# Changes to a minibinder against flagellar FliJ

A phenylalanine projecting from a helix of the flagellar protein FliJ marked the middle of the site, with tyrosines beside it and small or polar residues toward one end. A 92-residue minibinder lay against this surface through its second and third helices. All structures and shifts in binding came from computational assessment of predicted interfaces, and none was measured.

Target sequence: MAQKNETLPTLIELAQTRADEAAKALQQITSERNKAQKQLDTLHEYRLDYARRLQEATQSGLSAGSYQNYRQFIATLDTAIVEQGKLITQFDQKIETGRKNWYAEKRRLNSYEALQSRQDMKLAAQQARKDQIASDEISASLYRRLRQQH

Starting binder, the first baseline: MDEDEEEEDAKEFLEEIKELVEQFKEKVKKSEDSLKDIMDAIGDFMIQQIELYERLRQKTGYSPEVWRVYKKVFRPMYKFIGQLLIKAVQSQ

Structure prediction before any mutation:
């Protein structure tokens, strides 16, 4: 129902603010996700480098104990890689949730704006009808005067 | 094997590995939160400590006392490296 009060403009302002906040949050989370991905790429690069260094050391005659210590270190790096992957998955999940929230806020904003547009069109049509009635009254009055002159 | 010589070898190794550990910690401190600098420091340290132990082993043969000292130094270092990696990754 169209109402001439402050409720609809207030709802539009609130929905716009929430949509802006959702968009800002998405931008921040996406930036953090991209940064986390770059760090994961770096970890993979060094894992390959460390594996190559171990292979070279083995060719030079590495004791079983030293080989095992190096392997354990690479396993620690693999743990960090797995944890970084989990972080990226969490960011991806937050991004998907944030996108759904942003779409919901955008739909709510669009609905309020559509209601306002329909209300504005109703008021404009009512004013145009009033203007036409007034114009018709002026024309009728002028026609009566013209007929009375002679 | 001379037991006194074995103890002297273990003392020498302990002093050398302690120096490497302190140099590693200082290098990490200077690297702050740069993941690349920290990974470089870790890689260098891992090679340096292996080379130190293998050099001593080539000269004197396997020594249970030296190996025991080597393991005792490394347990806290692996814990430190693991915590360092997690912190460095999370701070990015």
């Amino acid at each position: 129902m169209a109402q001439k009060n402050e409720t609809l403009p207030t709802l539009i302002e609130l929905a716009q603010t929430r949509a802006d906040e959702a968009a800002k949050a998405l931008q921040q989370i996406t930036s953090e996700r991209n940064k986390a991905q770059k760090q994961l790429d770096t970890l993979h690069e060094y894992r390959l480098d460390y594996a190559r260094r171990l292979q070279e050391a083995t060719q030079s005659g590495l004791s079983a104990g030293s080989y095992q210590n190096y392997r354990q270190f690479i396993a620690t790096l693999d743990t960090a890689i797995v944890e970084q992957g989990k972080l990226i998955t969490q960011f991806d999940q937050k991004i998907e949730t944030g996108r759904k929230n942003w779409y919901a806020e955008k739909r709510r904003l669009n609905s309020y704006e559509a209601l306002q547009s329909r209300q504005d069109m109703k008021l404009a049509a009512q004013q145009a009808r009033k203007d036409q009635i007034a114009s018709d009254e002026i024309s009728a009055s002028l026609y009566r005067r013209l007929r009375q002159q002679h | 094997m001379d037991e006194d010589e074995e103890e002297e070898d273990a003392k020498e190794f302990l002093e050398e590995i302690k120096e490497l550990v302190e140099q590693f910690k200082e290098k990490v401190k200077k690297s702050e939160d740069s993941l690349k600098d920290i990974m470089d420091a870790i890689g260098d340290f891992m090679i340096q400590q292996i080379e130190l132990y293998e050099r001593l082993r080539q000269k004197t043969g396997y020594s249970p006392e030296v190996w025991r000292v080597y393991k005792k130094v490394f347990r806290p270092m692996y814990k430190f490296i693991g915590q360092l990696l997690i912190k460095a990754v999370q701070s990015q």

## Round 1: lysine 36 to glycine, tyrosine 70 to glutamine, isoleucine 86 to lysine, valine 89 to serine

Binder Lys36 rested on target Tyr46, and Val89 on target Leu43 and Gln84; binder Tyr70 and Ile86 had little or no contact. The variant ranked worse and could not be placed reliably. Glycine may have loosened the helix, or serine weakened a nonpolar contact.

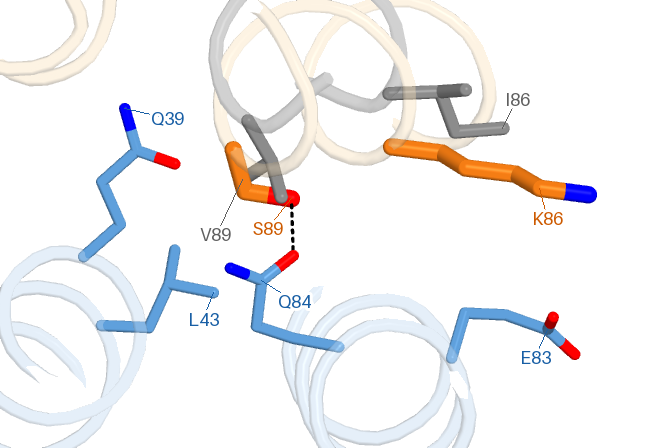
Valine 89 to serine and isoleucine 86 to lysine (old side chains gray, new orange) near target Gln39, Leu43, Glu83 and Gln84 (blue). Each close-up shows one of several predicted models, with close polar atoms joined by dashes; the text follows the consensus of the predictions, so the two can differ.

## Round 2: lysine 71 to glutamine, tyrosine 78 to phenylalanine

Binder Lys71 had no lasting partner, while Tyr78 hydrogen-bonded to the backbone of target Asn69 and lay against Asn69, Gln72 and Phe73. This design was predicted to bind far better and became the baseline.

Gln71 formed a hydrogen bond to target Asn69, and Phe78 met target Gln72, Phe73 and Thr76. The pairing of amides, the more hydrophobic ring, or both could have been responsible.

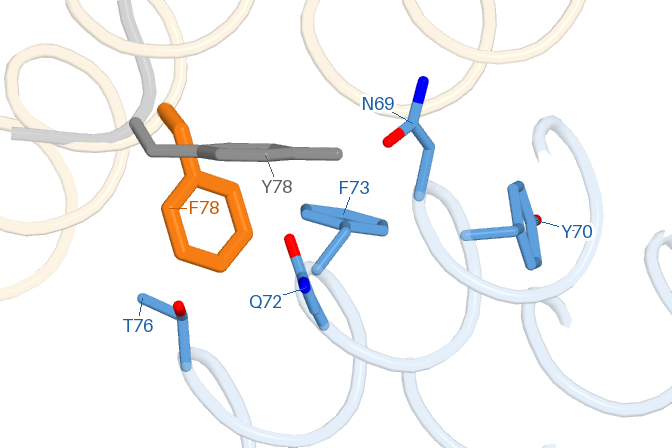
Tyrosine 78 to phenylalanine, with target Asn69, Gln72, Phe73 and Thr76.

## Round 3: tryptophan 67 to asparagine, tyrosine 70 to phenylalanine

Binder Trp67 covered target Gly65, and binder Tyr70 grazed target Asn69. The pair scored below the baseline. Phe70 settled against Asn69, but Asn67 found no steady partner, and packing was lost along the binder's second helix. Glycine leaves backbone exposed, which a small polar residue probably covered poorly.

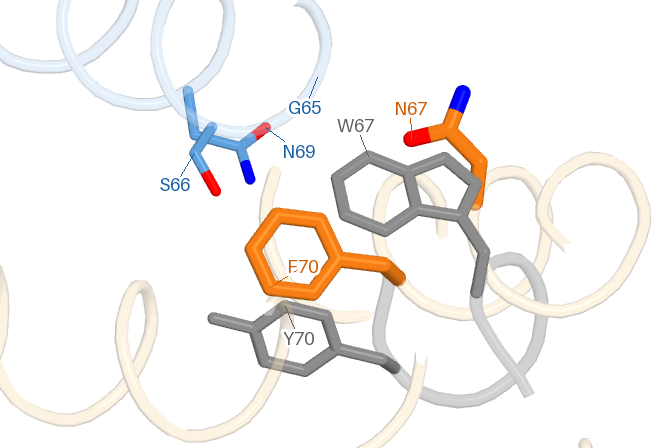
Tryptophan 67 to asparagine and tyrosine 70 to phenylalanine, with target Gly65, Ser66 and Asn69.

## Round 4: aspartate 40 to glycine, glutamate 54 to alanine, phenylalanine 78 to tyrosine, isoleucine 81 to phenylalanine

Binder Asp40 hydrogen-bonded to target Tyr46, and Glu54 to target Ser63 and Ser66. Binder Phe78 and Ile81 both touched target Phe73. The result ranked far worse, with no dependable binding geometry. Loss of the two carboxylates, or crowding around Phe73, may have been the cause.

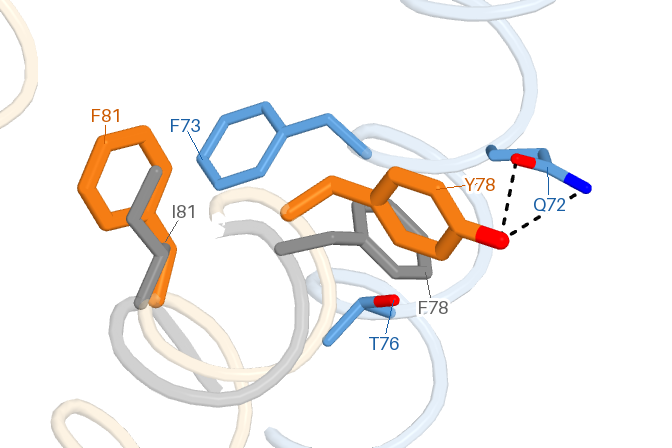
Phenylalanine 78 to tyrosine and isoleucine 81 to phenylalanine, with target Gln72, Phe73 and Thr76.

## Round 5: methionine 39 to threonine, methionine 46 to leucine, glutamine 71 to threonine, phenylalanine 74 to tyrosine

Binder Met39 nestled among target Leu43, Tyr46, Tyr50 and Leu77, and Met46 against target Tyr70 and Phe73. Binder Gln71 and Phe74 engaged target Asn69. These changes were expected to reduce affinity greatly.

Leu46 and Tyr74 kept their packing, but Thr39 reached only target Tyr46, and Thr71 lost its hydrogen bond. Binder Asp44 also lost its salt bridge to target Arg53. The threonines were plausibly too short, and new bonds to Asn69 elsewhere did not compensate.

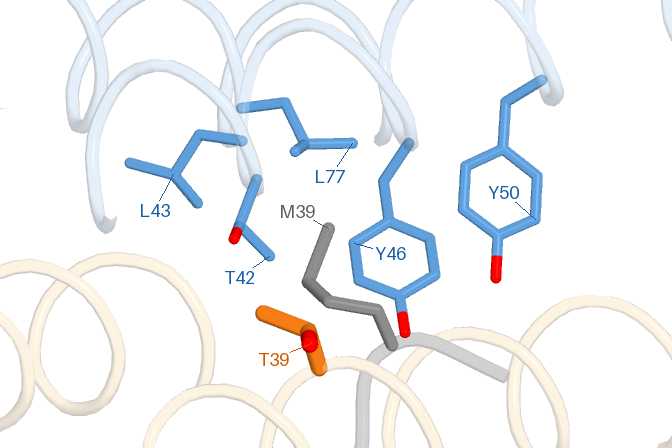
Methionine 39 to threonine, with target Leu43, Tyr46, Tyr50 and Leu77.

## Round 6: leucine 35 to phenylalanine, glycine 43 to aspartate, glycine 82 to leucine, valine 89 to leucine

Binder Leu35 touched target Gln39 and Thr42, and Val89 touched target Gln39, Leu43 and Gln84. Gly43 only skimmed target Tyr50 and Arg53, as Gly82 did target Thr76. The combination ranked better and was carried forward as the baseline.

Asp43 formed a salt bridge with target Arg53 and hydrogen-bonded to Tyr50, while Leu82 covered target Thr76, Thr79 and Ala80. Phe35 added target Leu43, and Leu89 kept valine's partners. Filling the space beside both glycines probably helped, although no change was tested alone.

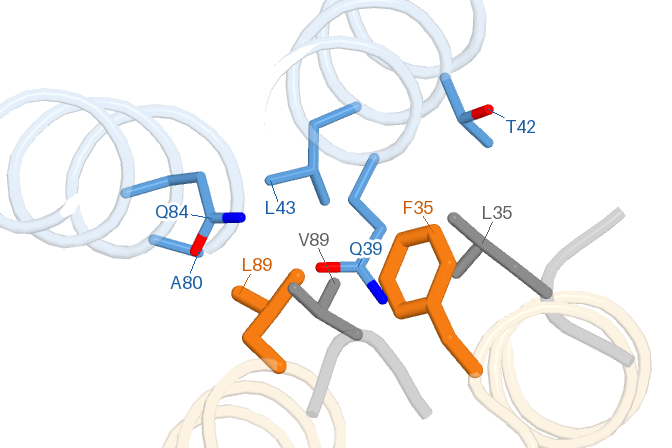
Valine 89 to leucine and leucine 35 to phenylalanine, with target Gln39, Thr42, Leu43 and Gln84.

## Round 7: isoleucine 47 to threonine, arginine 75 to glutamine

Binder Ile47 brushed target Tyr50 and Arg53, and Arg75 had no stable contact. The variant scored about level with the baseline, which was retained. Thr47 hydrogen-bonded to target Arg53 and Gln75 to target Gln72, perhaps merely replacing bonds to water.

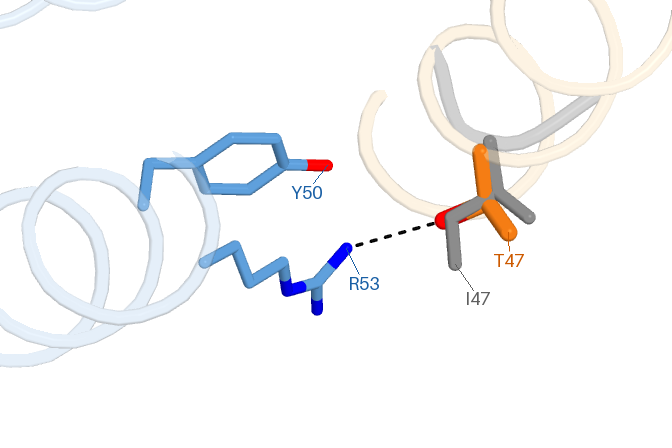
Isoleucine 47 to threonine, with target Tyr50 and Arg53.

## Round 8: isoleucine 47 to leucine, isoleucine 50 to valine, leucine 85 to glutamine, glutamine 92 to methionine

Binder Ile50 lay against target Asn69 and Tyr70, and the terminal Gln92 against target Lys35 and Gln39. Ile47 made only light contact, as did Leu85 with target Leu43, Leu77 and Ala80. The design was predicted to bind worse.

Leu47 met target Arg53 and Val50 kept its partners, but Met92 lost a backbone hydrogen bond to target Lys35. Gln85 bonded to target Thr76, possibly too little return for placing an amide in a nonpolar patch.

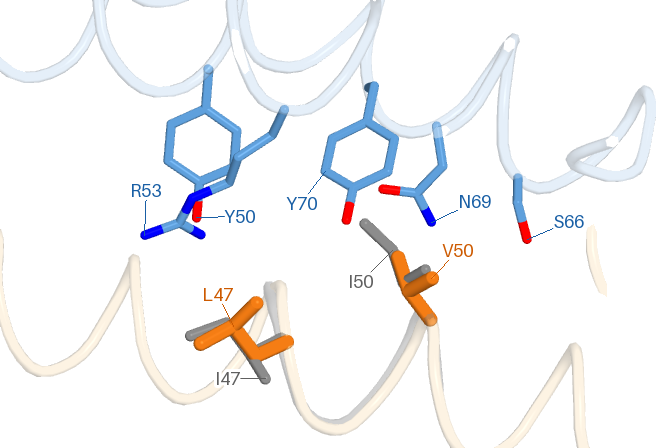
Isoleucine 50 to valine and isoleucine 47 to leucine, with target Tyr50, Arg53, Asn69 and Tyr70.

## Round 9: phenylalanine 35 to histidine, isoleucine 47 to tyrosine, tryptophan 67 to asparagine, phenylalanine 78 to threonine

The binder's Phe35, Trp67 and Phe78 leaned on target Leu43, Gly65 and Phe73 respectively, with Ile47 near target Arg53. This set scored far below the baseline and gave no trustworthy arrangement of the complex. Making three hydrophobic contacts more polar at once likely weakened packing along the site.

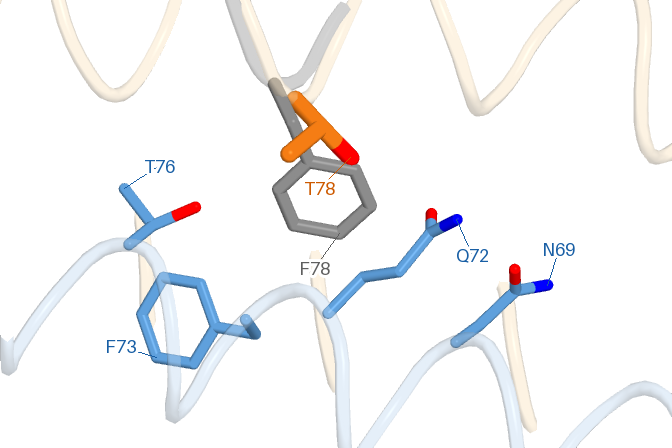
Phenylalanine 78 to threonine, with target Asn69, Gln72, Phe73 and Thr76.

## Round 10: tyrosine 62 to glutamate, glutamine 92 to serine

Binder Tyr62 sat in a loop without a regular partner, whereas Gln92 contacted target Lys35 and Gln39. Predicted binding was essentially unchanged, and the baseline stood. Glu62 just reached target Ser63, and Ser92 kept the backbone bond to Lys35, suggesting that neither original side chain contributed much.

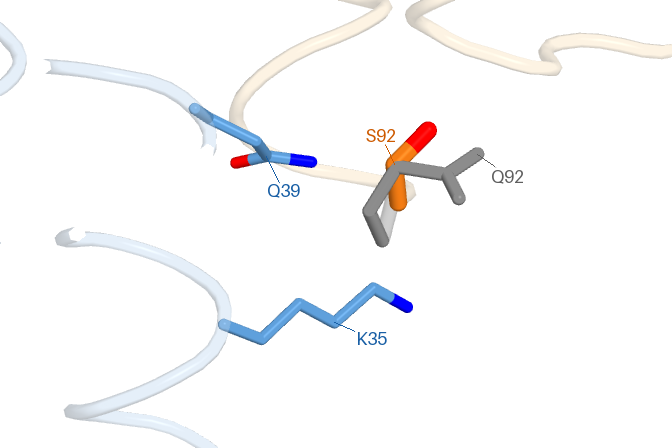
Glutamine 92 to serine, with target Lys35 and Gln39.

## Round 11: aspartate 40 to asparagine, tyrosine 53 to phenylalanine, arginine 57 to histidine, phenylalanine 74 to lysine

Binder Asp40 bonded to target Tyr46; Tyr53 touched target Gly65, Arg57 target Ser63, and Phe74 target Asn69 and Gln72. The variant ranked alongside the baseline without replacing it.

Asn40 and Phe53 preserved their contacts, His57 drew away from Ser63, and Lys74 hydrogen-bonded to target Gln68. Charge at binder position 40 seemed dispensable, and the new bond may have offset lost ring packing.

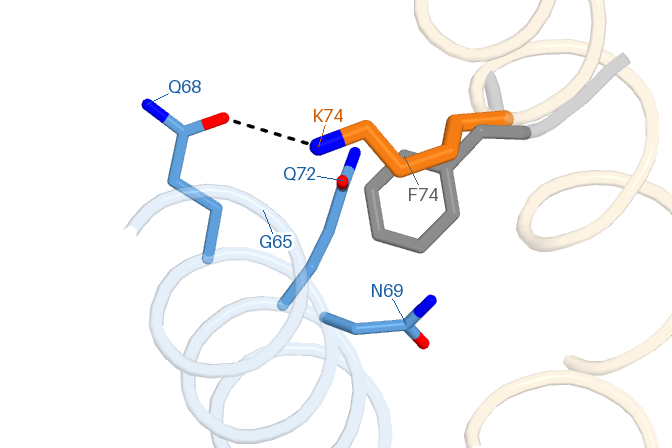
Phenylalanine 74 to lysine, with target Gln68, Asn69 and Gln72.

## Round 12: tyrosine 53 to histidine, phenylalanine 78 to tyrosine

Binder Tyr53 rested on target Gly65, and Phe78 on target Gln72 and Phe73. Affinity was expected to stay about the same, so the baseline was kept. His53 added a bond to the backbone of target Ser66, while Tyr78 retained its packing and bonded to target Asn69. Tolerance of tyrosine here hinted that Gln71 had mattered in round 2, though His53 could have masked a cost.

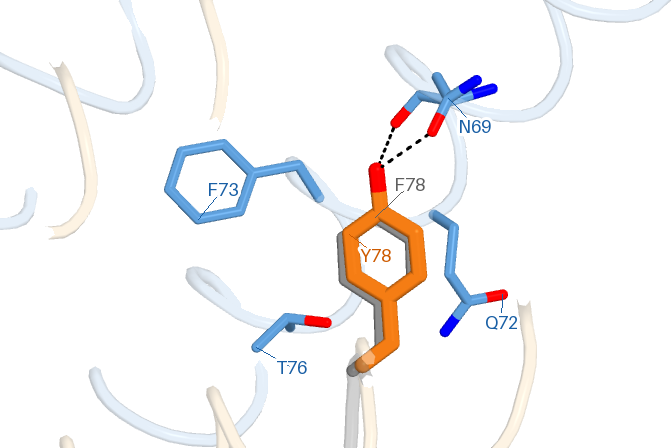
Phenylalanine 78 to tyrosine, with target Asn69, Gln72 and Phe73.

## Round 13: phenylalanine 35 to methionine, phenylalanine 78 to valine, leucine 85 to arginine, glutamine 92 to lysine

Binder Phe35 and Leu85 bordered target Leu43, Phe78 met target Phe73, and Gln92 met target Lys35. The design ranked far worse, and its placement was uncertain. Plausible causes included losing the ring beside Phe73 and bringing arginine's charge near the target's leucines.

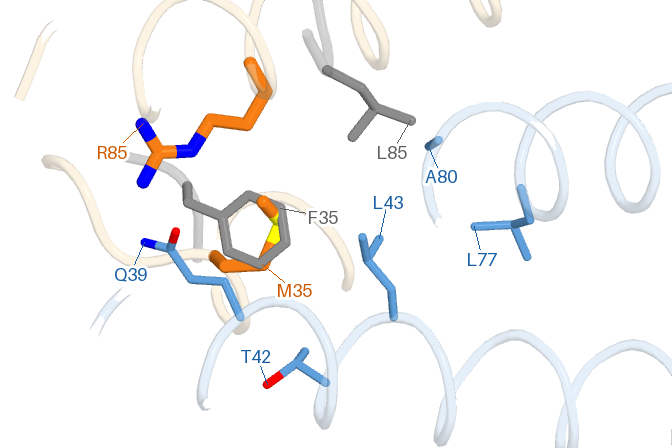
Phenylalanine 35 to methionine and leucine 85 to arginine, with target Gln39, Leu43, Leu77 and Ala80.

## Round 14: arginine 57 to alanine, tryptophan 67 to leucine, arginine 75 to glutamine, glutamine 92 to serine

Binder Arg57, Trp67 and Gln92 touched target Ser63, Gly65 and Lys35 respectively, while Arg75 was unengaged. The variant scored on a par with the baseline and was not adopted.

Ala57 lost contact and Leu67 only grazed Gly65, but Gln75 and Ser92 bonded to target Gln72 and Gln39. Leucine may have retained hydrophobic character that asparagine lacked in round 3, although the accompanying changes differed.

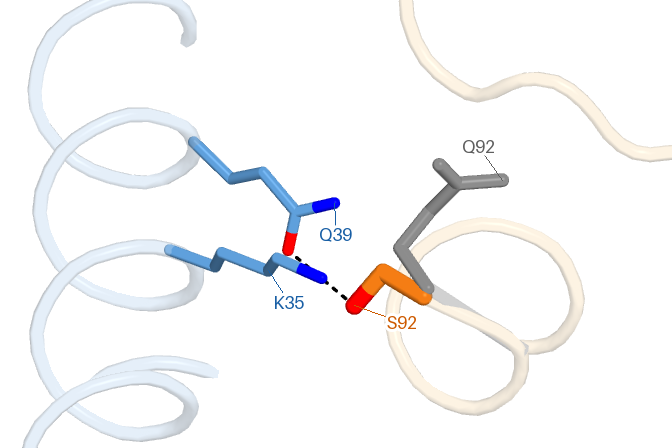
Glutamine 92 to serine, beside target Lys35 and Gln39.

## Round 15: isoleucine 47 to lysine, glutamate 54 to glutamine, isoleucine 81 to valine, leucine 89 to aspartate

Binder Glu54 bonded to target Ser63 and Ser66, and Leu89 fitted against target Gln39, Leu43 and Gln84. Binder Ile47 and Ile81 made glancing contacts. The variant was predicted to bind far worse, and no reliable complex emerged. Aspartate beside target Leu43, lysine near target Arg53, or weaker bonding to the serines could each have contributed.

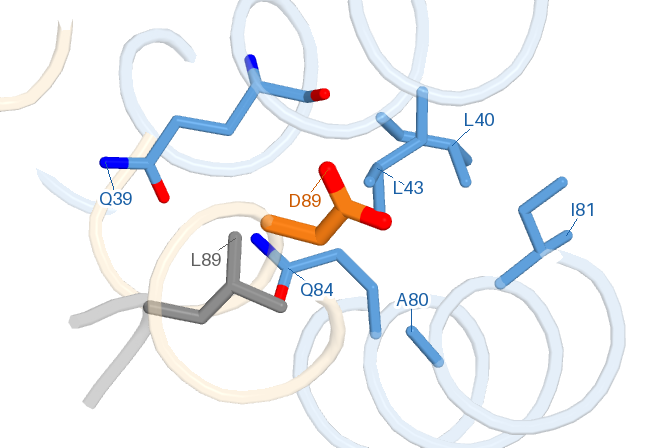
Leucine 89 to aspartate, overlaid on the baseline's pose, with target Gln39, Leu43, Ala80 and Gln84.

## What the predictions favored

The best design came from round 6 and ranked far better than the start, carrying Phe35, Asp43, Gln71, Phe78, Leu82 and Leu89.

Final sequence: MDEDEEEEDAKEFLEEIKELVEQFKEKVKKSEDSFKDIMDAIDDFMIQQIELYERLRQKTGYSPEVWRVYQKVFRPMFKFILQLLIKALQSQ

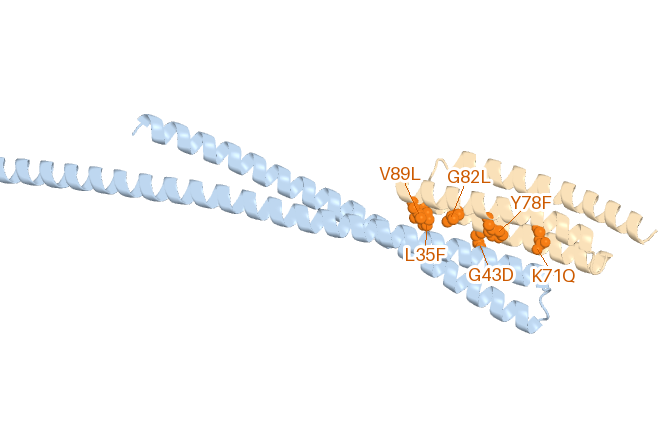
The final complex, with the target pale blue, the binder pale orange and side chains differing from the start as orange spheres.

The predictions favored a hydrophobic face: binder Phe35 and Leu89 around target Leu43, a long Met39 against target Tyr46, and Leu82 over target Thr76 and Ala80. Target Phe73 was covered by binder Ile42, Met46 and an aromatic ring at 78, either phenylalanine or tyrosine. Polar partners completed the fit, with binder Asp43 facing target Tyr50 and Arg53, Glu54 facing the target serines, and possibly Gln71, though it held no clear contact in the final complex.

Binder positions 53, 57, 62, 74, 75 and 92 tolerated substitution, and extra peripheral hydrogen bonds brought no evident gain. Although combined changes left individual blame uncertain, the predictions disfavored new glycines in the second helix, short side chains at 39 or 78, loss of Glu54, asparagine at 67, and polar or charged residues at 85 and 89.